The target is a DUF4440 domain-containing protein from a Solirubrobacterales bacterium.

Target sequence: MHESPEIEGLEQLRDVHVAALNDGDADAWAECFAADAVQMPPNMPANVGIDVIREWSRGFLGAFNAEFSLDPTEAVEAGPDWVIESGAYEIALTPNGGEGEPLRDHGKYITVYQREGERWKMARDIWNSDVPLPAQT

Starting binder: RFDLERDADGNVTLESLAKMVVEAARGSAEDIDEAERIVEENRDRLEFSPLVYRALRQSLEQARARQ

Structure prediction before any mutation:
Amino acid sequence: MHESPEIEGLEQLRDVHVAALNDGDADAWAECFAADAVQMPPNMPANVGIDVIREWSRGFLGAFNAEFSLDPTEAVEAGPDWVIESGAYEIALTPNGGEGEPLRDHGKYITVYQREGERWKMARDIWNSDVPLPAQT
Amino acid sequence: RFDLERDADGNVTLESLAKMVVEAARGSAEDIDEAERIVEENRDRLEFSPLVYRALRQSLEQARARQ
């Protein structure tokens, strides 16, 4: 069986994460993260801690409307309180209020989840694009 | 021509850049030219997030094609 990452409670968190981006809800997106989480967007310094993550999320969703999905392909349990998930993402971005075709991207991610009581939180989140950079001419 | 907000470090905010791009797309070719200039002036920050830079550029390119 190709590993389908159906780990109890993680699907709920993943759904909240996806919904937050699709709804433009930066605070809901940030709340998916643990207080001491590290978010690692490509080609920039990491966002360390929930306050930095929230500020970045507000800037991003304040600027863009996103159509976003995740396709988790593998999850590895590291004891009862940790899961390492790998998968693919797709996103389409439009400046808020803008017209025209969205910019589309897709790639891969690793999210490390940490259990906090009855809930899961994202402790680490790193991703980068599968789309080749344009040739320099 | 555009009112751009800056953060505490003096950098134009992403939200201001995106708003500028939407406004320029509804304006003249001269508005689009100015918005392109401003996006390029901020490229170092935007190129750290190539998706963001490409999204802003694509919106302006589409607007120009509609002129």

Every structure and binding effect described here was predicted by computer, not measured.

## Round 1: L14N/L51F/Q58K/R66K

Binder Leu14 rested on the target's Ala63 and Phe64, and Leu51 on its Leu93, Leu103 and Asp105. Gln58 hydrogen-bonded to the backbone of target Glu101 and Pro102, while Arg66 grazed Gly100. The predicted verdict on replacing all four was a large loss, so the starting binder remained the template.

Phe51 additionally reached target Ile91, but Asn14 left Phe64 and Lys58 lost the hydrogen bonds. Either loss could have mattered.

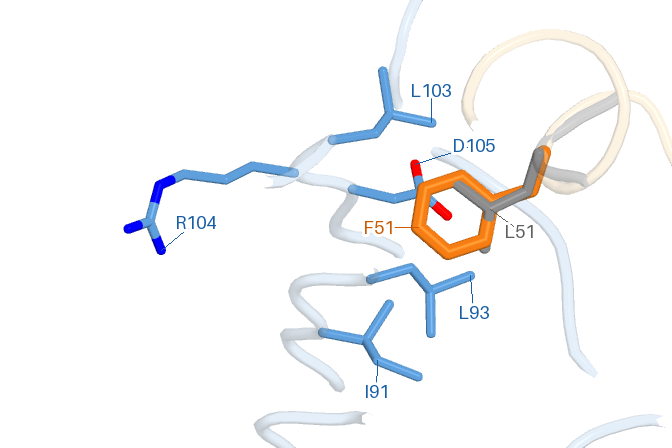
L51F near target Ile91, Leu93, Leu103 and Asp105, with the old side chain gray, the new one orange and the target blue. In every panel, a dashed line is a polar contact in that particular model; the description keeps to bonds found in a majority of the models.

## Round 2: Q58H

Besides its backbone hydrogen bonds, binder Gln58 lay against target Leu103. In the model, histidine seemed to help binding, and Q58H joined the template.

His58 kept the Glu101 bond and the Leu103 contact, though not the Pro102 bond. Nearby, binder Arg54 gained a salt bridge to target Asp105 and Ala55 reached Leu93, while Leu51 left Leu103. A ring able both to pack and to hydrogen-bond may suit this spot, where exposed backbone adjoins a leucine.

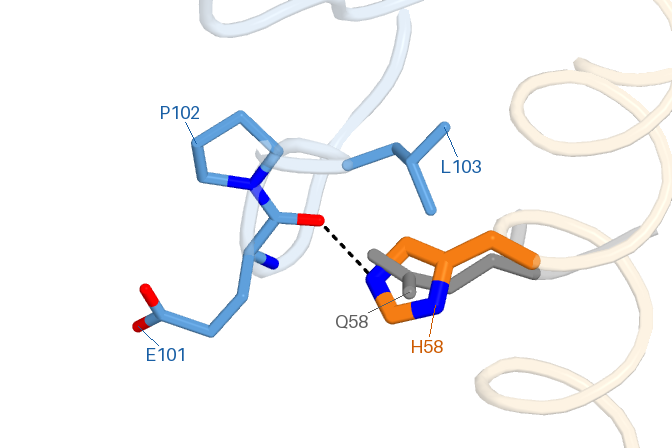
Q58H beside target Glu101, Pro102 and Leu103.

## Round 3: E15D/R26N/F48L/H58R

Binder Glu15 touched target Gly62, Arg26 bonded to the Gly97 backbone, and His58 to that of Glu101. Phe48 had no steady partner in this template. The binder bearing all four substitutions was predicted to fall far behind and was dropped.

Arg58 bonded to target Glu101 and Pro102, but Asp15 and Leu48 only brushed the surface. The shorter Asn26 lost its hydrogen bond, and the Arg54 salt bridge disappeared. These lost polar links were plausible causes.

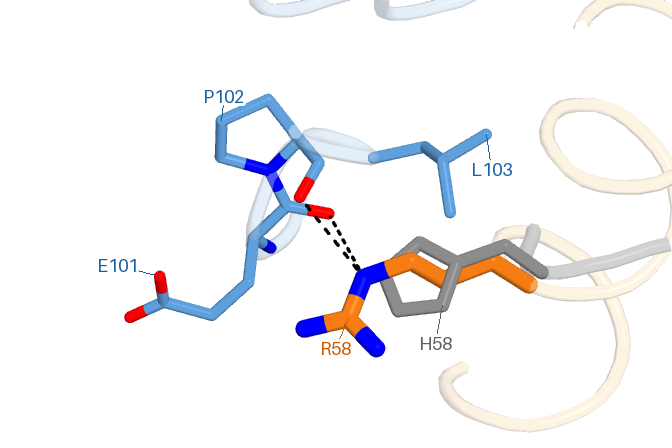
H58R beside target Glu101, Pro102 and Leu103.

## Round 4: A18V/V22R/R54Y/Q62N

Binder Ala18 sat on target Ala63, and Val22 on the loop at Pro95, Gly97 and Gly98. Arg54 paired with target Asp105, and Gln62 bonded to the Glu101 backbone. The computed verdict was a large loss, leaving the template unchanged.

The model could not place this binder reliably, so there were no new contacts to interpret.

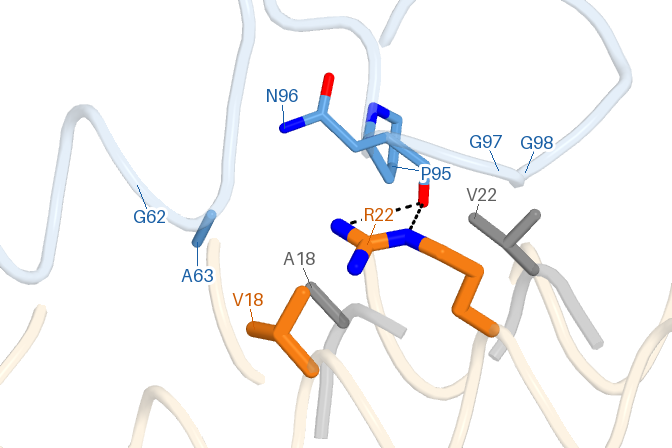
V22R and A18V near target Gly62, Ala63 and the stretch from Pro95 to Gly98.

## Round 5: E47Q

Binder Glu47, in the loop before helix 3, had no lasting contact with the target. Swapping its acid for an amide seemed to hurt predicted binding, and the template kept glutamate.

Gln47 actually gained a contact with target Trp56, so the contacts did not explain the decline.

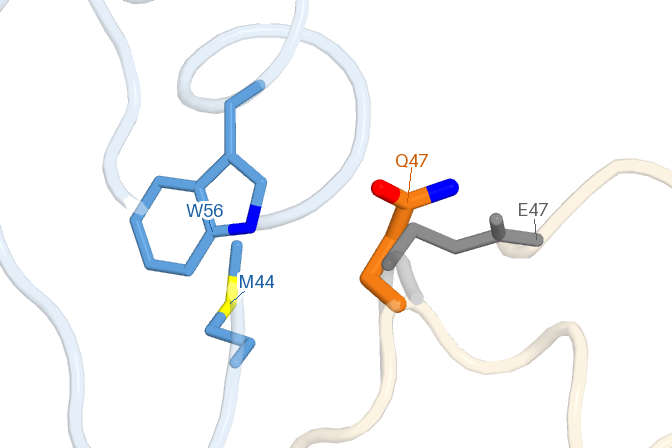
E47Q near target Met44 and Trp56.

## Round 6: L51R

Binder Leu51, early in helix 3, lay against target Leu93 and Asp105. The arginine variant was predicted to underperform the template badly and was discarded.

Arg51 kept both contacts and added target Ile91, but formed no salt bridge with Asp105. Placing an unpaired charge among hydrophobic side chains probably cost more than the extra packing returned.

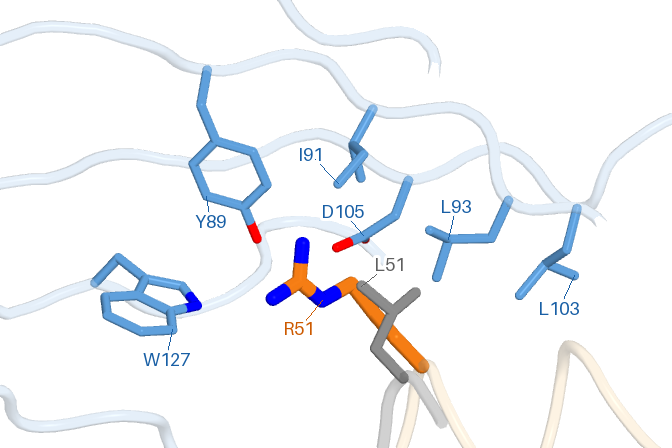
L51R among target Tyr89, Ile91, Leu93, Leu103, Asp105 and Trp127.

## Round 7: V22Q

Binder Val22, on helix 1, nestled against target Pro95, Gly97 and Gly98. Glutamine scored as a large predicted loss, so valine stayed.

Gln22 kept those contacts and even hydrogen-bonded to the backbone of target Pro95 and Gly98, while binder Leu46 lost touch with target Pro45. The reason was unclear, though a longer, polar side chain may fit this loop poorly.

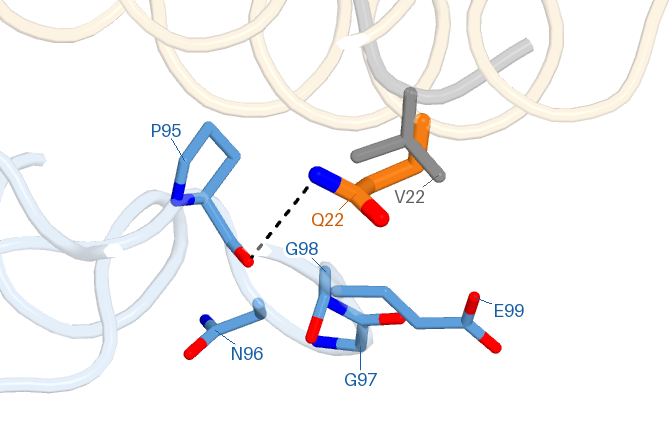
V22Q beside the target segment from Pro95 to Glu99.

## Round 8: L46G

Leu46, in the binder's loop, leaned on target Pro45. Removing its side chain seemed to help binding in the model, and L46G was carried forward.

Gly46 only skimmed target Met44 and Pro45, but binder Arg54 now reached Pro134. Glycine permits backbone angles that other residues disfavor, so it may have let helix 3 settle more comfortably.

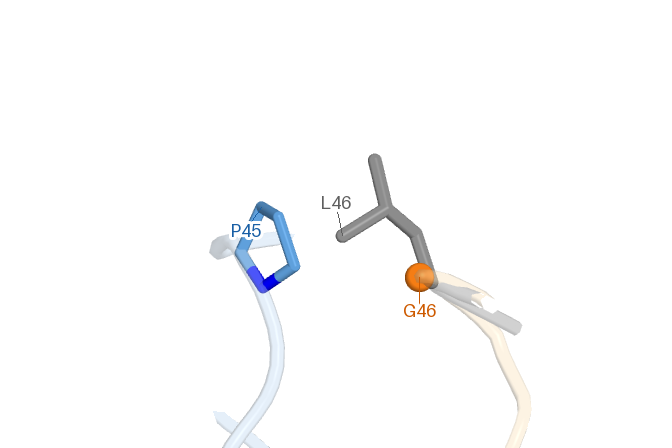
L46G beside target Pro45.

## Round 9: E15I

Binder Glu15 touched only Gly62, on a target helix. With isoleucine there, the binder was predicted to perform like the template, which stayed as it was.

Ile15 spread across target Gly59, Gly62 and Ala63. These small residues presumably offered too little surface to reward a hydrophobic side chain.

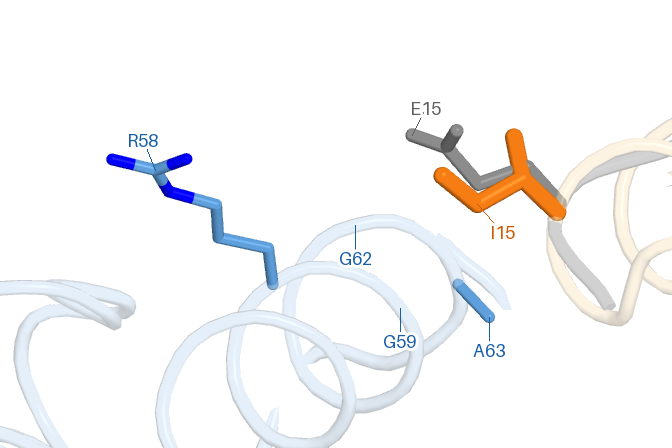
E15I near target Arg58, Gly59, Gly62 and Ala63.

## Round 10: E40D

Glu40, on binder helix 2, had no steady target partner. The predicted verdict on aspartate was neutral, and it was not adopted.

Asp40 also stayed clear of the target and preserved the charge, which likely explained the result. Binder Arg54 lost a backbone bond to target Arg104 at no apparent cost.

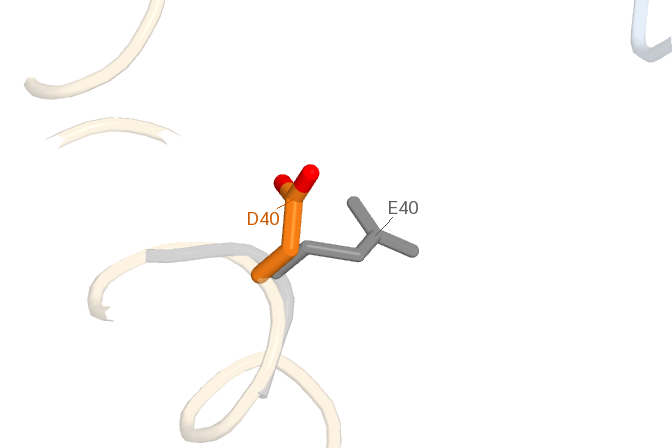
E40D, with no target residue close enough to be drawn.

## Round 11: E15I/R43N/L51H/R54Y

Binder Glu15 met target Gly62, Arg43 grazed Gln136, and Leu51 lay on Leu93 and Asp105. Arg54 contacted target Leu103, Arg104, Val131 and Pro134 alongside its Asp105 salt bridge. The combination seemed to hurt predicted binding severely and was set aside.

No dependable arrangement of the complex emerged. Since E15I alone had been neutral, suspicion fell mainly on L51H, which made a hydrophobic site more polar, and R54Y, which removed the salt bridge's positive charge.

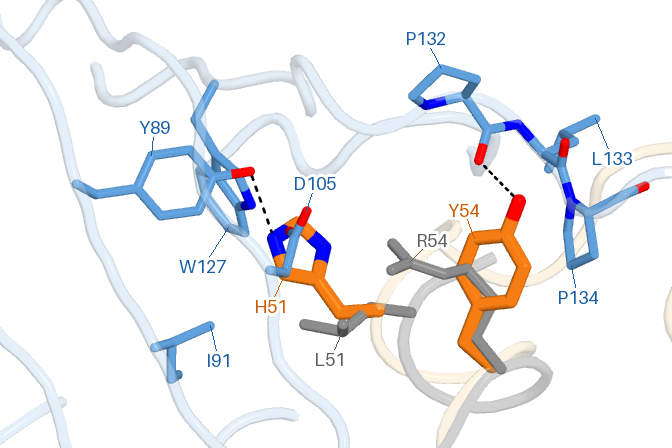
R54Y and L51H near target Tyr89, Ile91, Asp105, Trp127 and Pro134.

## Round 12: R43Y/D44A/V52P/A55V

On binder helix 2, Arg43 grazed target Gln136 and Asp44 had no steady partner. On helix 3, Val52 touched target Phe60 and Phe64, and Ala55 faced Phe64, Leu93 and Leu103. The binder bearing these substitutions was predicted to outperform the template and replaced it.

Val55 kept alanine's contacts and added target Thr94 and Pro95. Pro52 held only Phe64, but binder Leu14 picked up Phe60. Tyr43 and Ala44 made no lasting contacts. Valine may have filled the hydrophobic patch better, and proline is often tolerated in a helix's first turn, but no substitution could be credited separately.

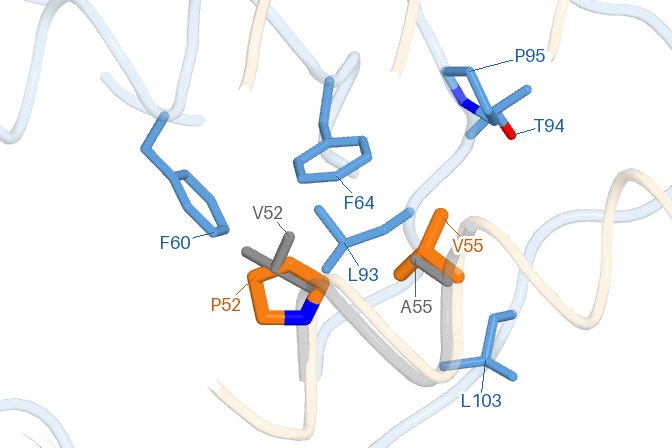
A55V and V52P against target Phe60, Phe64, Leu93, Pro95 and Leu103.

## Round 13: S59T

Binder Ser59 rested on target Pro95. Threonine scored as neutral in the prediction, and the template kept serine.

Thr59 made the same contact, suggesting that its extra methyl group was accommodated but found nothing new.

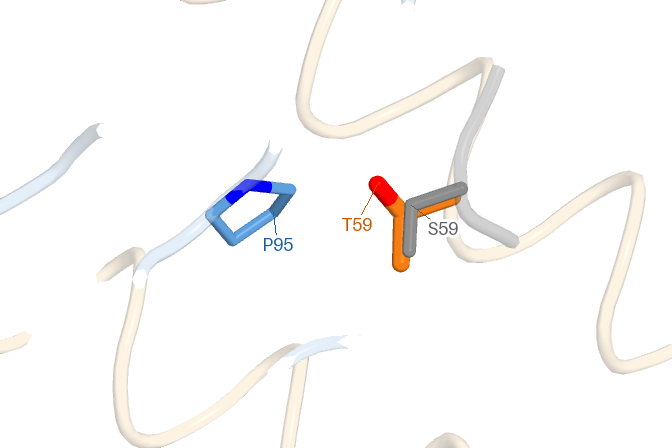
S59T beside target Pro95.

## Round 14: A18I

Binder Ala18 lay against target Ala63. Enlarging it to isoleucine seemed to hurt modelled binding, so alanine remained.

Ile18 added target Phe64 and Pro95, but binder Leu14 lost Phe60, Glu15 lost Gly62 and Val55 lost Thr94. The bulkier side chain probably acted as a wedge, lifting its neighbors away.

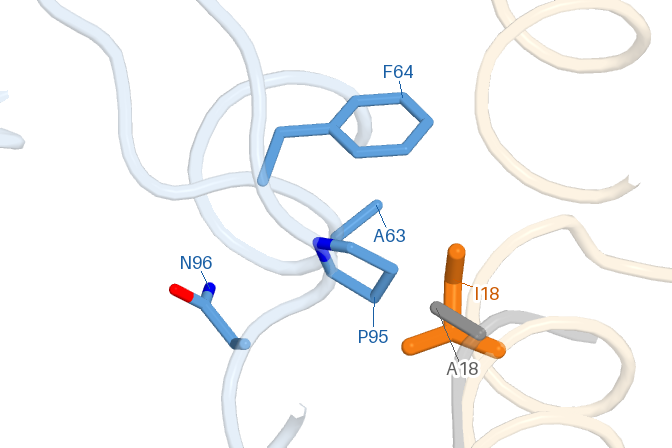
A18I among target Ala63, Phe64, Pro95 and Asn96.

## Round 15: L14I/R54M/H58K/S59M

Binder Leu14 covered target Phe60, Ala63 and Phe64. Along helix 3, Arg54 paired with target Asp105, His58 bonded to Glu101, and Ser59 touched Pro95. The variant was predicted to underperform the template and was not kept.

Met59 reached further along the target loop, but Ile14 lost Phe60. Met54 and Lys58 still packed on Leu103, without the salt bridge or hydrogen bond. Packing may have been a poor replacement for those polar links.

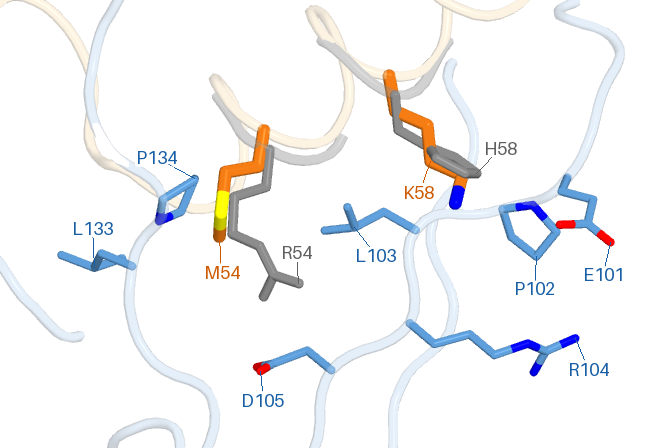
R54M and H58K near target Glu101, Pro102, Leu103, Asp105 and Pro134.

## Round 16: L14K/P50K/P52A/Y53F

Binder Leu14 and Pro52 shared target Phe64, with Leu14 also covering Phe60 and Ala63. Pro50 touched target Asn43 and Leu133, while Tyr53 had no steady partner. The computed verdict was a large loss, and the template stood.

Lys14 touched only target Gly59, Lys50 lost Leu133, and the Arg54 salt bridge broke. Ala52 kept Phe64, and Phe53 stayed off the interface. A charge replacing leucine at the aromatic patch was a likely contributor, though it was not tested alone.

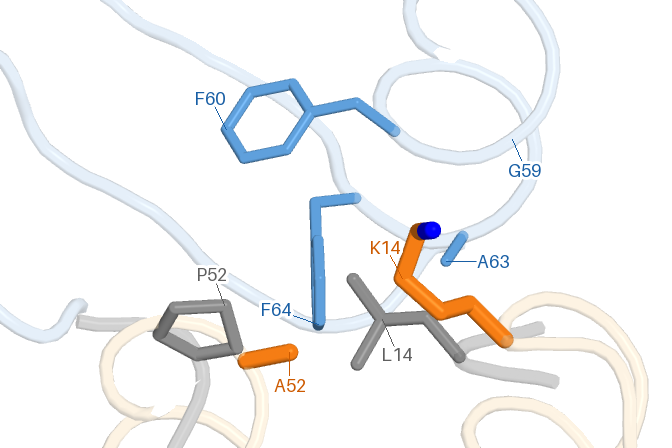
L14K and P52A near target Gly59, Phe60, Ala63 and Phe64.

## Round 17: V22A

Binder Val22 still sat on target Pro95, Gly97 and Gly98. Trimming it to alanine seemed not to matter for predicted binding, and valine was retained.

Ala22 touched only Gly97 and binder Leu14 lost Phe60, but Ala18 picked up Pro95, perhaps compensating. Taken with V22Q, this suggested that the site tolerates a smaller side chain better than a longer, polar one.

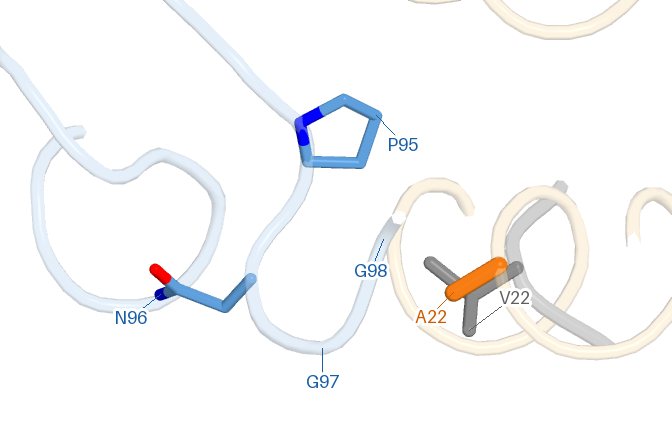
V22A beside target Pro95, Asn96, Gly97 and Gly98.

## What the target wants

The best design came from round 12 and carried R43Y/D44A/L46G/V52P/A55V/Q58H. It was predicted to bind far better than the starting binder, with a confidently modelled interface.

Final binder: RFDLERDADGNVTLESLAKMVVEAARGSAEDIDEAERIVEENYARGEFSPLPYRVLRHSLEQARARQ

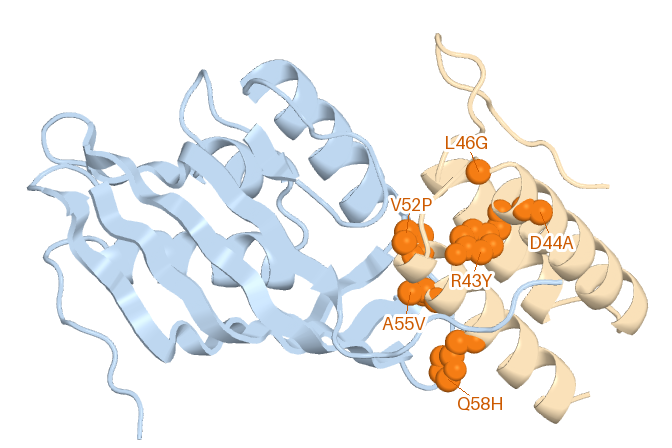
The final complex, with the target pale blue, the binder pale orange and side chains that differ from the start as orange spheres.

The predictions favor a hydrophobic center, with binder Leu14, Leu51, Pro52, Val55 and Leu56 covering target Phe60, Phe64, Leu93 and Leu103. Around it, they favor binder Arg54 paired with target Asp105, and His58 bonded to the Glu101 backbone. Binder Arg26 and Gln62 also held the target's loop backbone, although their importance, like that of Leu14 and Arg54, was never tested singly.

Small side chains look best at binder positions 18 and 22: alanine at the first, valine or alanine at the second. In the binder's loop, the models prefer Gly46 and Glu47, while positions 15, 40 and 59 tolerated the single swaps tried. The predictions argue against a charge at 51, bulk at 18, a long polar residue at 22 and, more tentatively, polarity at 14 or losing the salt bridge at 54. Added contacts alone were a poor guide to predicted binding.